The starting design is a nanobody that lays its CDR3 loop across the strands and a helical stretch of a DUF3617 domain-containing protein from unclassified Betaproteobacteria. All structures and binding effects here are computed rather than measured, and may be mistaken.

Target sequence: MTALLLTASAPVFAVAMQPGEWEFNSTTTSPLFATAQNSVFKYCVTKQDADNPEAWMARQSEKGECKLTPGERTADSMKWKMSCPRTNLHGSGAARLTGPATLEGEMKLAGNFQGHAVQMSTRMSGKRLGPCKS

Starting nanobody: QVQLQESGGGLVQPGGSLRLSCAASGRTSGIISMSWFRQAPGKEREFVAVANWEGNRTFYADSVQGRFTVSRDDAKNTVYLQMNSLKPEDTAVYYCAIFVRYGIFGYSPYWGQGTQVTVSS

Numbering runs sequentially along each chain, not by an antibody scheme. In CDR3, I104 and F105 sit among the target's aromatic residues and methionines, Y102 lies against its helix, and Y107 hydrogen-bonds to target S26. The nanobody's framework joins in, with F37, F47 and W111 meeting target L32, A34 and F113. Each variant is compared with the parent sequence, the best design so far.

What happens when the binder takes on two charges, G103D and Y110R? Predicted binding is essentially unchanged, and neither is kept. The pose shifts, and the backbone hydrogen bond to target Y43 passes from binder position 103 to I104. Position 110 trades target R86 for F113, so gains and losses may cancel.

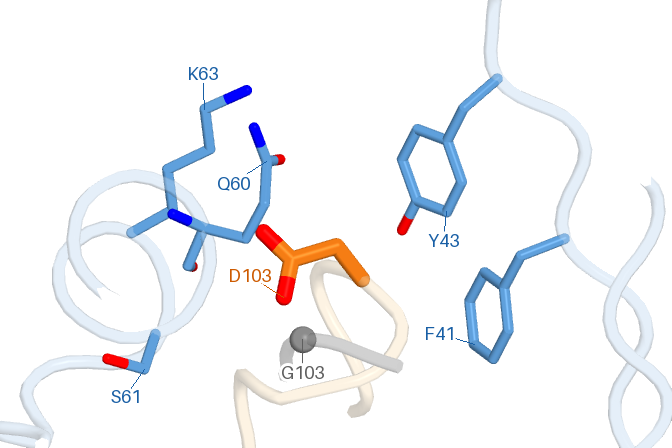
G103D near target F41, Y43 and Q60, with the old binder laid onto the new pose (old side chain gray, new orange, target blue). Only one of the repeated predictions is pictured each time, with dashes for its possible hydrogen bonds; only those that persist from model to model count as bonds in the text.

How does the nanobody fare with I32L in CDR1 and Y102S in CDR3? Predicted affinity decreases sharply, and the variant cannot be placed reliably. I32 only grazes the target, whereas the tyrosine covers target Q60, S61, G64 and C66. Losing that large side chain is the likelier cause, though the changes are not separated.

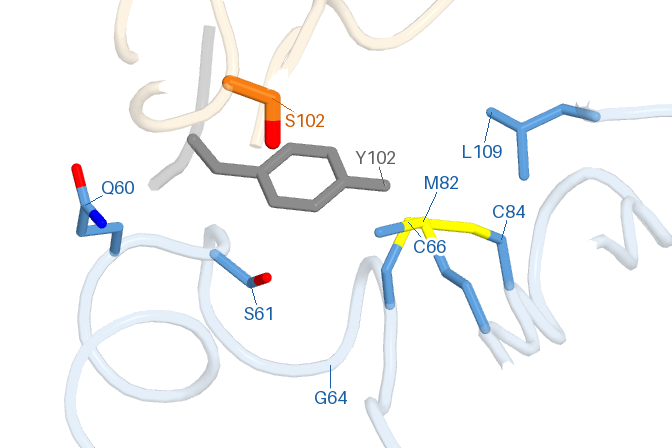
Y102S beside target Q60, S61, G64 and C66.

What does G106L do in the middle of CDR3? This variant is predicted to bind much more tightly and becomes the parent sequence. Glycine merely brushes target M107, while leucine rests against target S61 and C66, probably filling vacant space with nonpolar surface. Nearby, binder Y102 gives up target Q60 and S61, and CDR1 residues R27 and I32 settle against target K63 and S39.

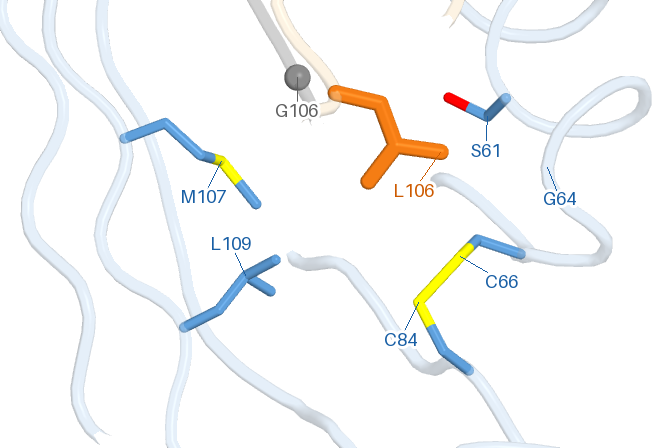
G106L among target S61, C66 and M107.

How do two more polar rings, F99Y and F105H, compare? Predicted binding is greatly reduced, with no dependable pose. In the parent sequence, F99 meets target T28, F33, Q37 and M120, and F105 occupies a pocket formed by target M57, W80, A95, G105 and M124. Burying a polar group at either site could be costly.

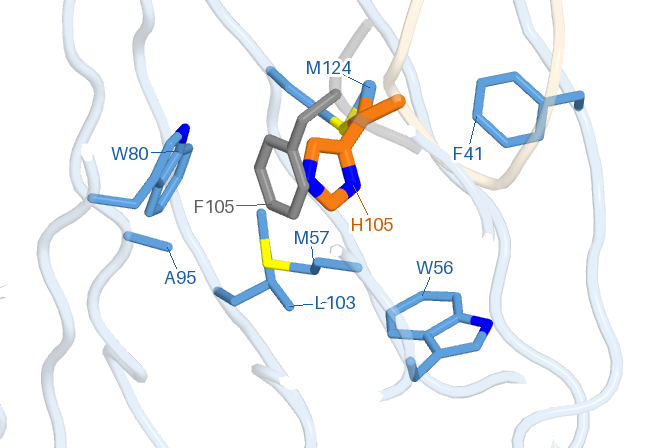
F105H with target M57, W80, A95 and M124.

And I104E together with P109S? The pair is predicted to destabilize the complex severely, leaving its arrangement uncertain. Isoleucine normally nestles among target F24, Y43, W56 and M124, where a carboxylate would presumably shed water with little in return. Replacing the rigid proline, which leans on target M120, may add to the cost.

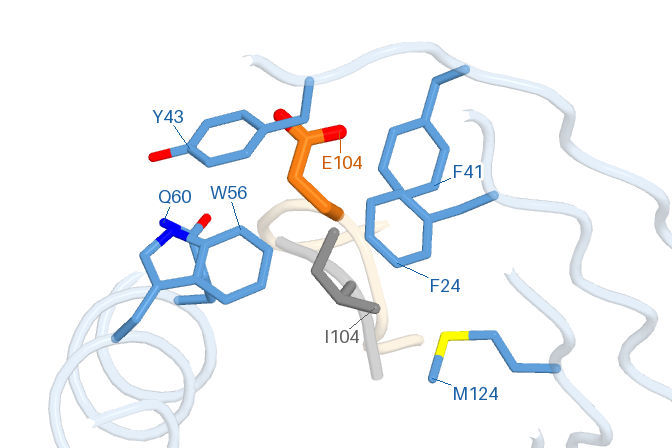
I104E amid target F24, Y43, W56 and M124.

What comes of exchanging one positive residue for another with R101K? Predicted affinity drops steeply. Lysine retains arginine's contact with target F41 and adds a hydrogen bond to target S39, but binder V2, R27 and I32 lose their holds on target R86, K63 and S39. Those losses may contribute, although the local contacts do not explain so large an effect.

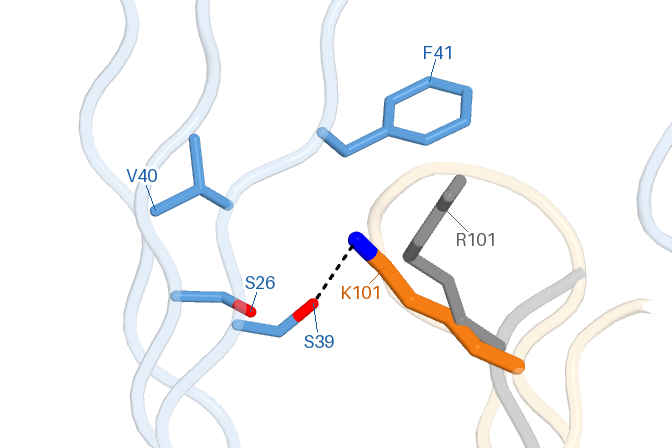
R101K next to target S39 and F41.

Does shortening a side chain by one carbon, I104V, matter? Predicted binding is about the same, and isoleucine stays. Valine keeps contact with target F24 and W56 and the backbone hydrogen bond to target Q60, while losing target Y43 and M124. The site seems to tolerate a slightly smaller hydrophobic residue.

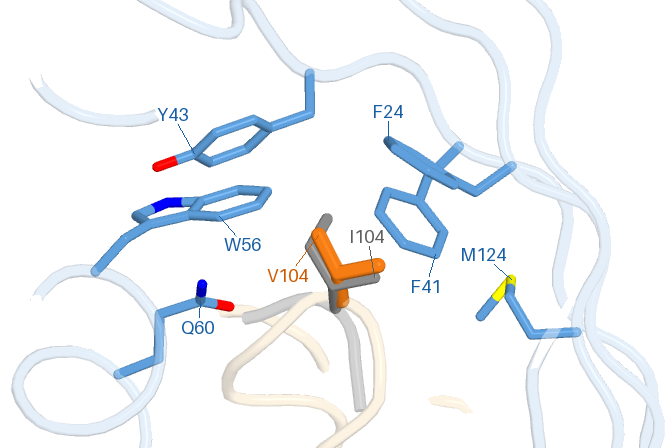
I104V with target F24, Y43, W56, Q60 and M124.

What about opposite charges close together, Y102R and I104E? The variant is predicted to bind far more weakly, in a shifted pose. R102 still reaches target G64, but E104 leaves the hydrophobic cluster for target F41 and a backbone hydrogen bond to target S39. That displacement suggests the cluster rejects a charge.

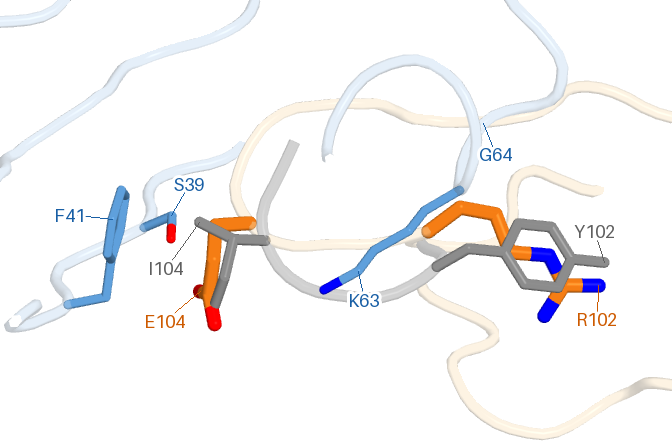
I104E and Y102R near target S39, F41, K63 and G64, with the old binder laid onto the new pose.

How does CDR3 respond to two glycines, R101G and Y107G? Predicted binding is strongly reduced, and the pose moves. Position 101 lets go of target F41, while position 107 loses its hydrogen bond to target S26 and its contact with target T122 and M124. Besides removing surface, glycines may make the loop harder to hold in shape.

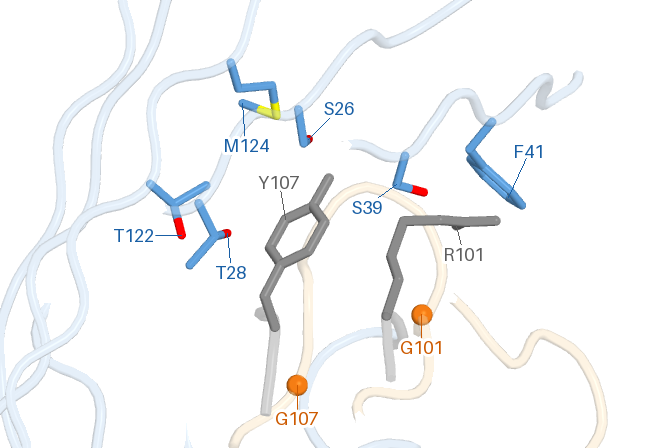
Y107G and R101G over target S26, F41, T122 and M124.

What follows from F105D combined with L106R? Predicted affinity decreases drastically, and no clear binding mode emerges. The parent sequence uses these neighbours to fill the pocket at target W80 and cover target S61 and C66. Charged replacements probably prefer water to these sites, though their separate shares are unknown.

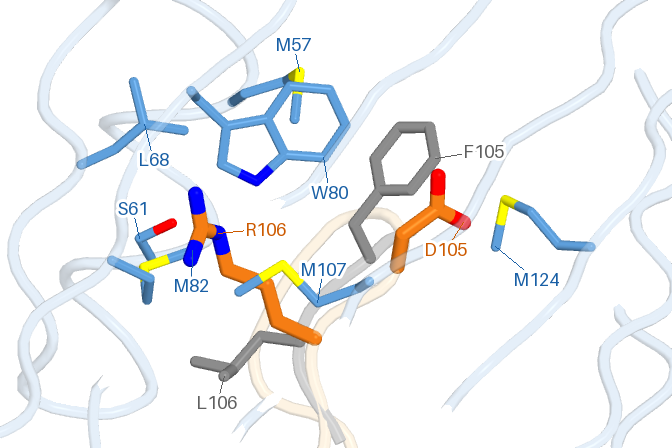
F105D and L106R near target M57, S61 and W80, with the variant laid onto the earlier design's pose.

What if two hydroxyl groups arrive through I32S and F105Y? Predicted binding is reduced. Serine gives up isoleucine's contact with target S39. Tyrosine hydrogen-bonds to the backbone of target M57 and meets target Q60, M82 and M107, but no longer lies against target W80, A95 or M124. The new bond apparently fails to repay the packing lost at one or both positions.

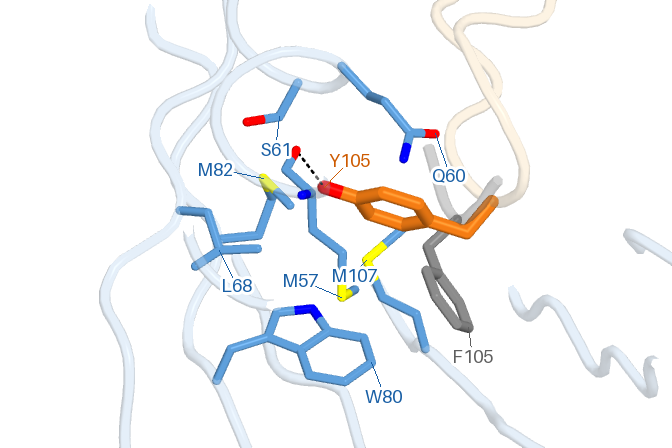
F105Y among target M57, Q60, W80, M82 and M107.

How do two leucines fare, N52L in CDR2 and S108L in CDR3? They are predicted to stabilize the complex, and both enter the parent sequence. Position 52 only skims the target around Q37, before and after. Position 108 goes from grazing target T87 and L89 to resting on target G64 and C66, making it the more plausible contributor, though it is not tested alone.

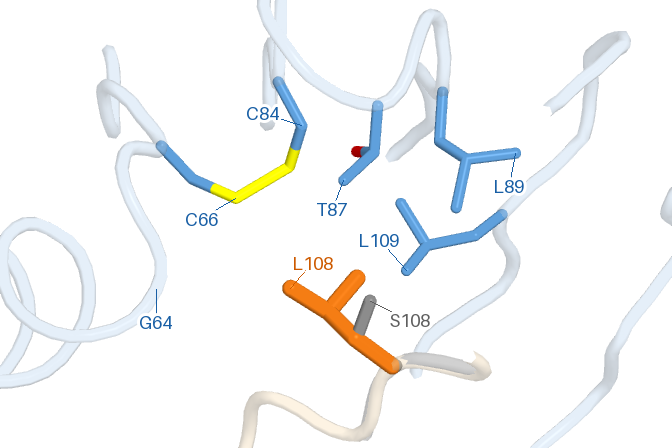
S108L with target G64, C66, T87 and L89.

Does a larger ring, Y102W, make a difference? Predicted affinity is practically unchanged, so tyrosine remains. Both rings lie against target K63 and G64, and tryptophan's extra surface finds no new partner.

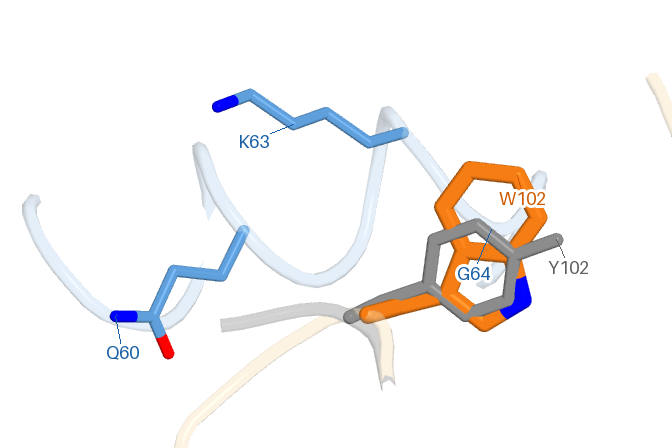
Y102W beside target Q60, K63 and G64.

What is the effect of Y102E with Y107P? Predicted binding is heavily reduced, and the nanobody finds no convincing placement. Proline cannot supply tyrosine's hydrogen bond to target S26 and constrains the backbone, while glutamate removes the ring lying on target K63 and G64. Either could be responsible.

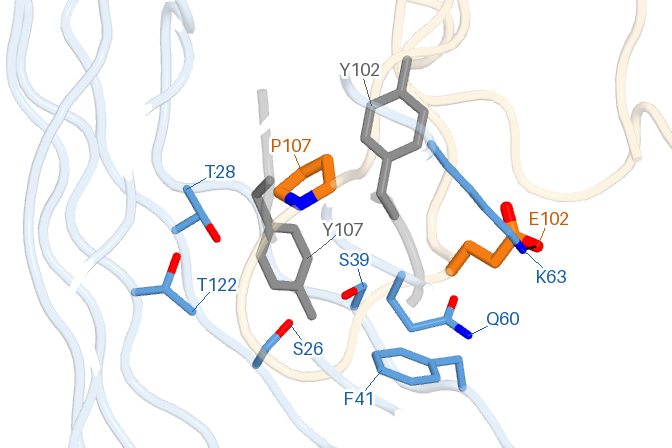
Y107P and Y102E near target S26, K63 and T122.

Where does R101S paired with Y107E lead? This variant is predicted to bind much more weakly. Glutamate hydrogen-bonds to target S26 and T28 but lacks the ring's contact with target T122 and M124, and serine hardly reaches target F41. Hydrogen bonding alone seems a poor substitute for what the two larger side chains provide.

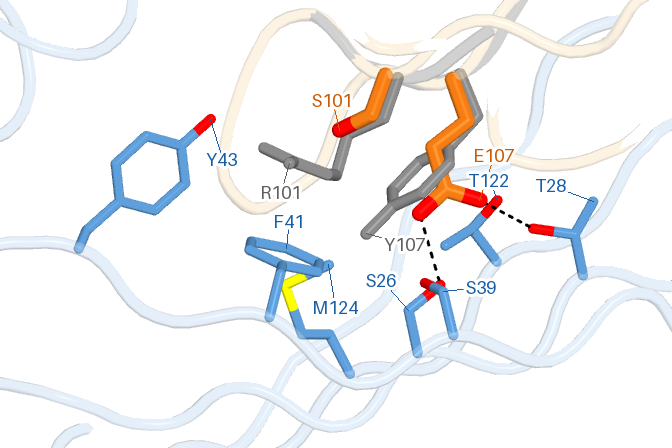
Y107E and R101S with target S26, T28, F41 and T122.

What happens with V100L and Y102R? Predicted affinity increases, and both changes are carried forward. Position 100 has no lasting target contact in either form, and arginine meets target K63 and G64 just as tyrosine does. Binder R27 regains target K63, while binder Y107 loses target M124. These contacts do not clearly explain the gain, but the result points toward I104E as the trouble in the earlier pairing with Y102R.

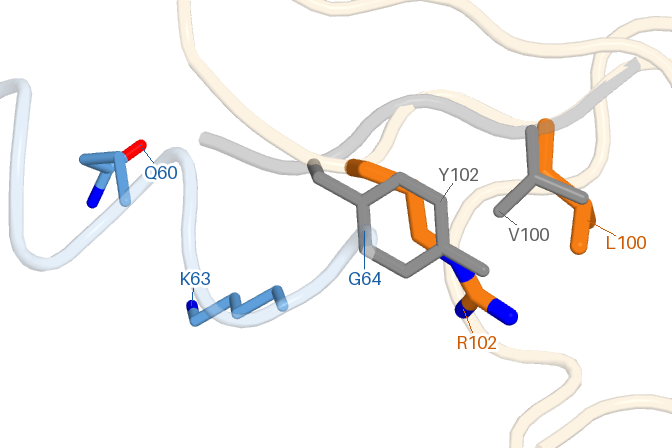
Y102R and V100L with target Q60, K63 and G64.

What does F105D do by itself? It is predicted to destabilize the complex greatly, with no trustworthy pose. Phenylalanine touches target M57, W80, A95, G105, M107 and M124. A short, charged aspartate presumably can neither fill this pocket nor tolerate burial there, and this time no second change shares the blame.

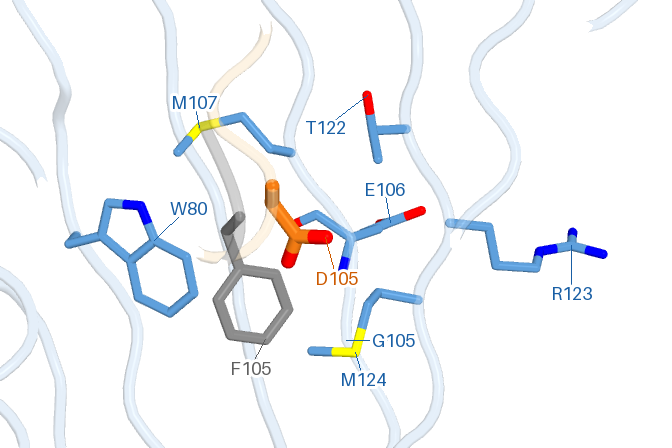
F105D near target W80, G105, M107 and M124, with the variant laid onto the earlier design's pose.

The best design overall carries N52L, V100L, Y102R, G106L and S108L. It is predicted to bind much more tightly than the starting nanobody, with a confidently modelled interface.

Final sequence: QVQLQESGGGLVQPGGSLRLSCAASGRTSGIISMSWFRQAPGKEREFVAVALWEGNRTFYADSVQGRFTVSRDDAKNTVYLQMNSLKPEDTAVYYCAIFLRRGIFLYLPYWGQGTQVTVSS

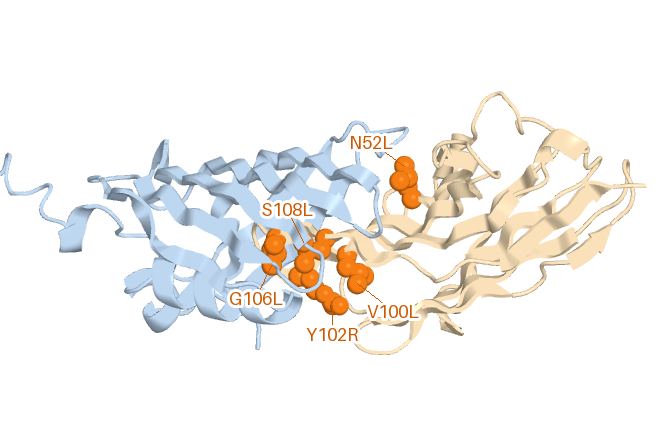
The whole final complex, with the target pale blue, the binder pale orange and side chains that differ from the start as orange spheres.

For this target, the predictions favor a hydrophobic stretch at the centre of CDR3. They prefer isoleucine or valine at binder position 104 against target F24 and W56, phenylalanine at 105 in the pocket around target W80, and leucine at 106 against target S61 and C66, the only gain traced to a single change. Leucine at 108 appears to extend this packing, though its evidence is shared with N52L.

Around that centre, the predictions favor keeping binder R101 on target F41, where even lysine falls short. Paired changes also support retaining binder Y107 over target S26 and T122, binder F99 and P109 by target M120, and binder I32 by target S39. Binder position 102 accepts large side chains, whether tyrosine, tryptophan or, alongside V100L, arginine. The framework contacts remain untested. The things to avoid are charges at binder positions 104 to 106, polar rings at 105, and trading close packing for an extra hydrogen bond.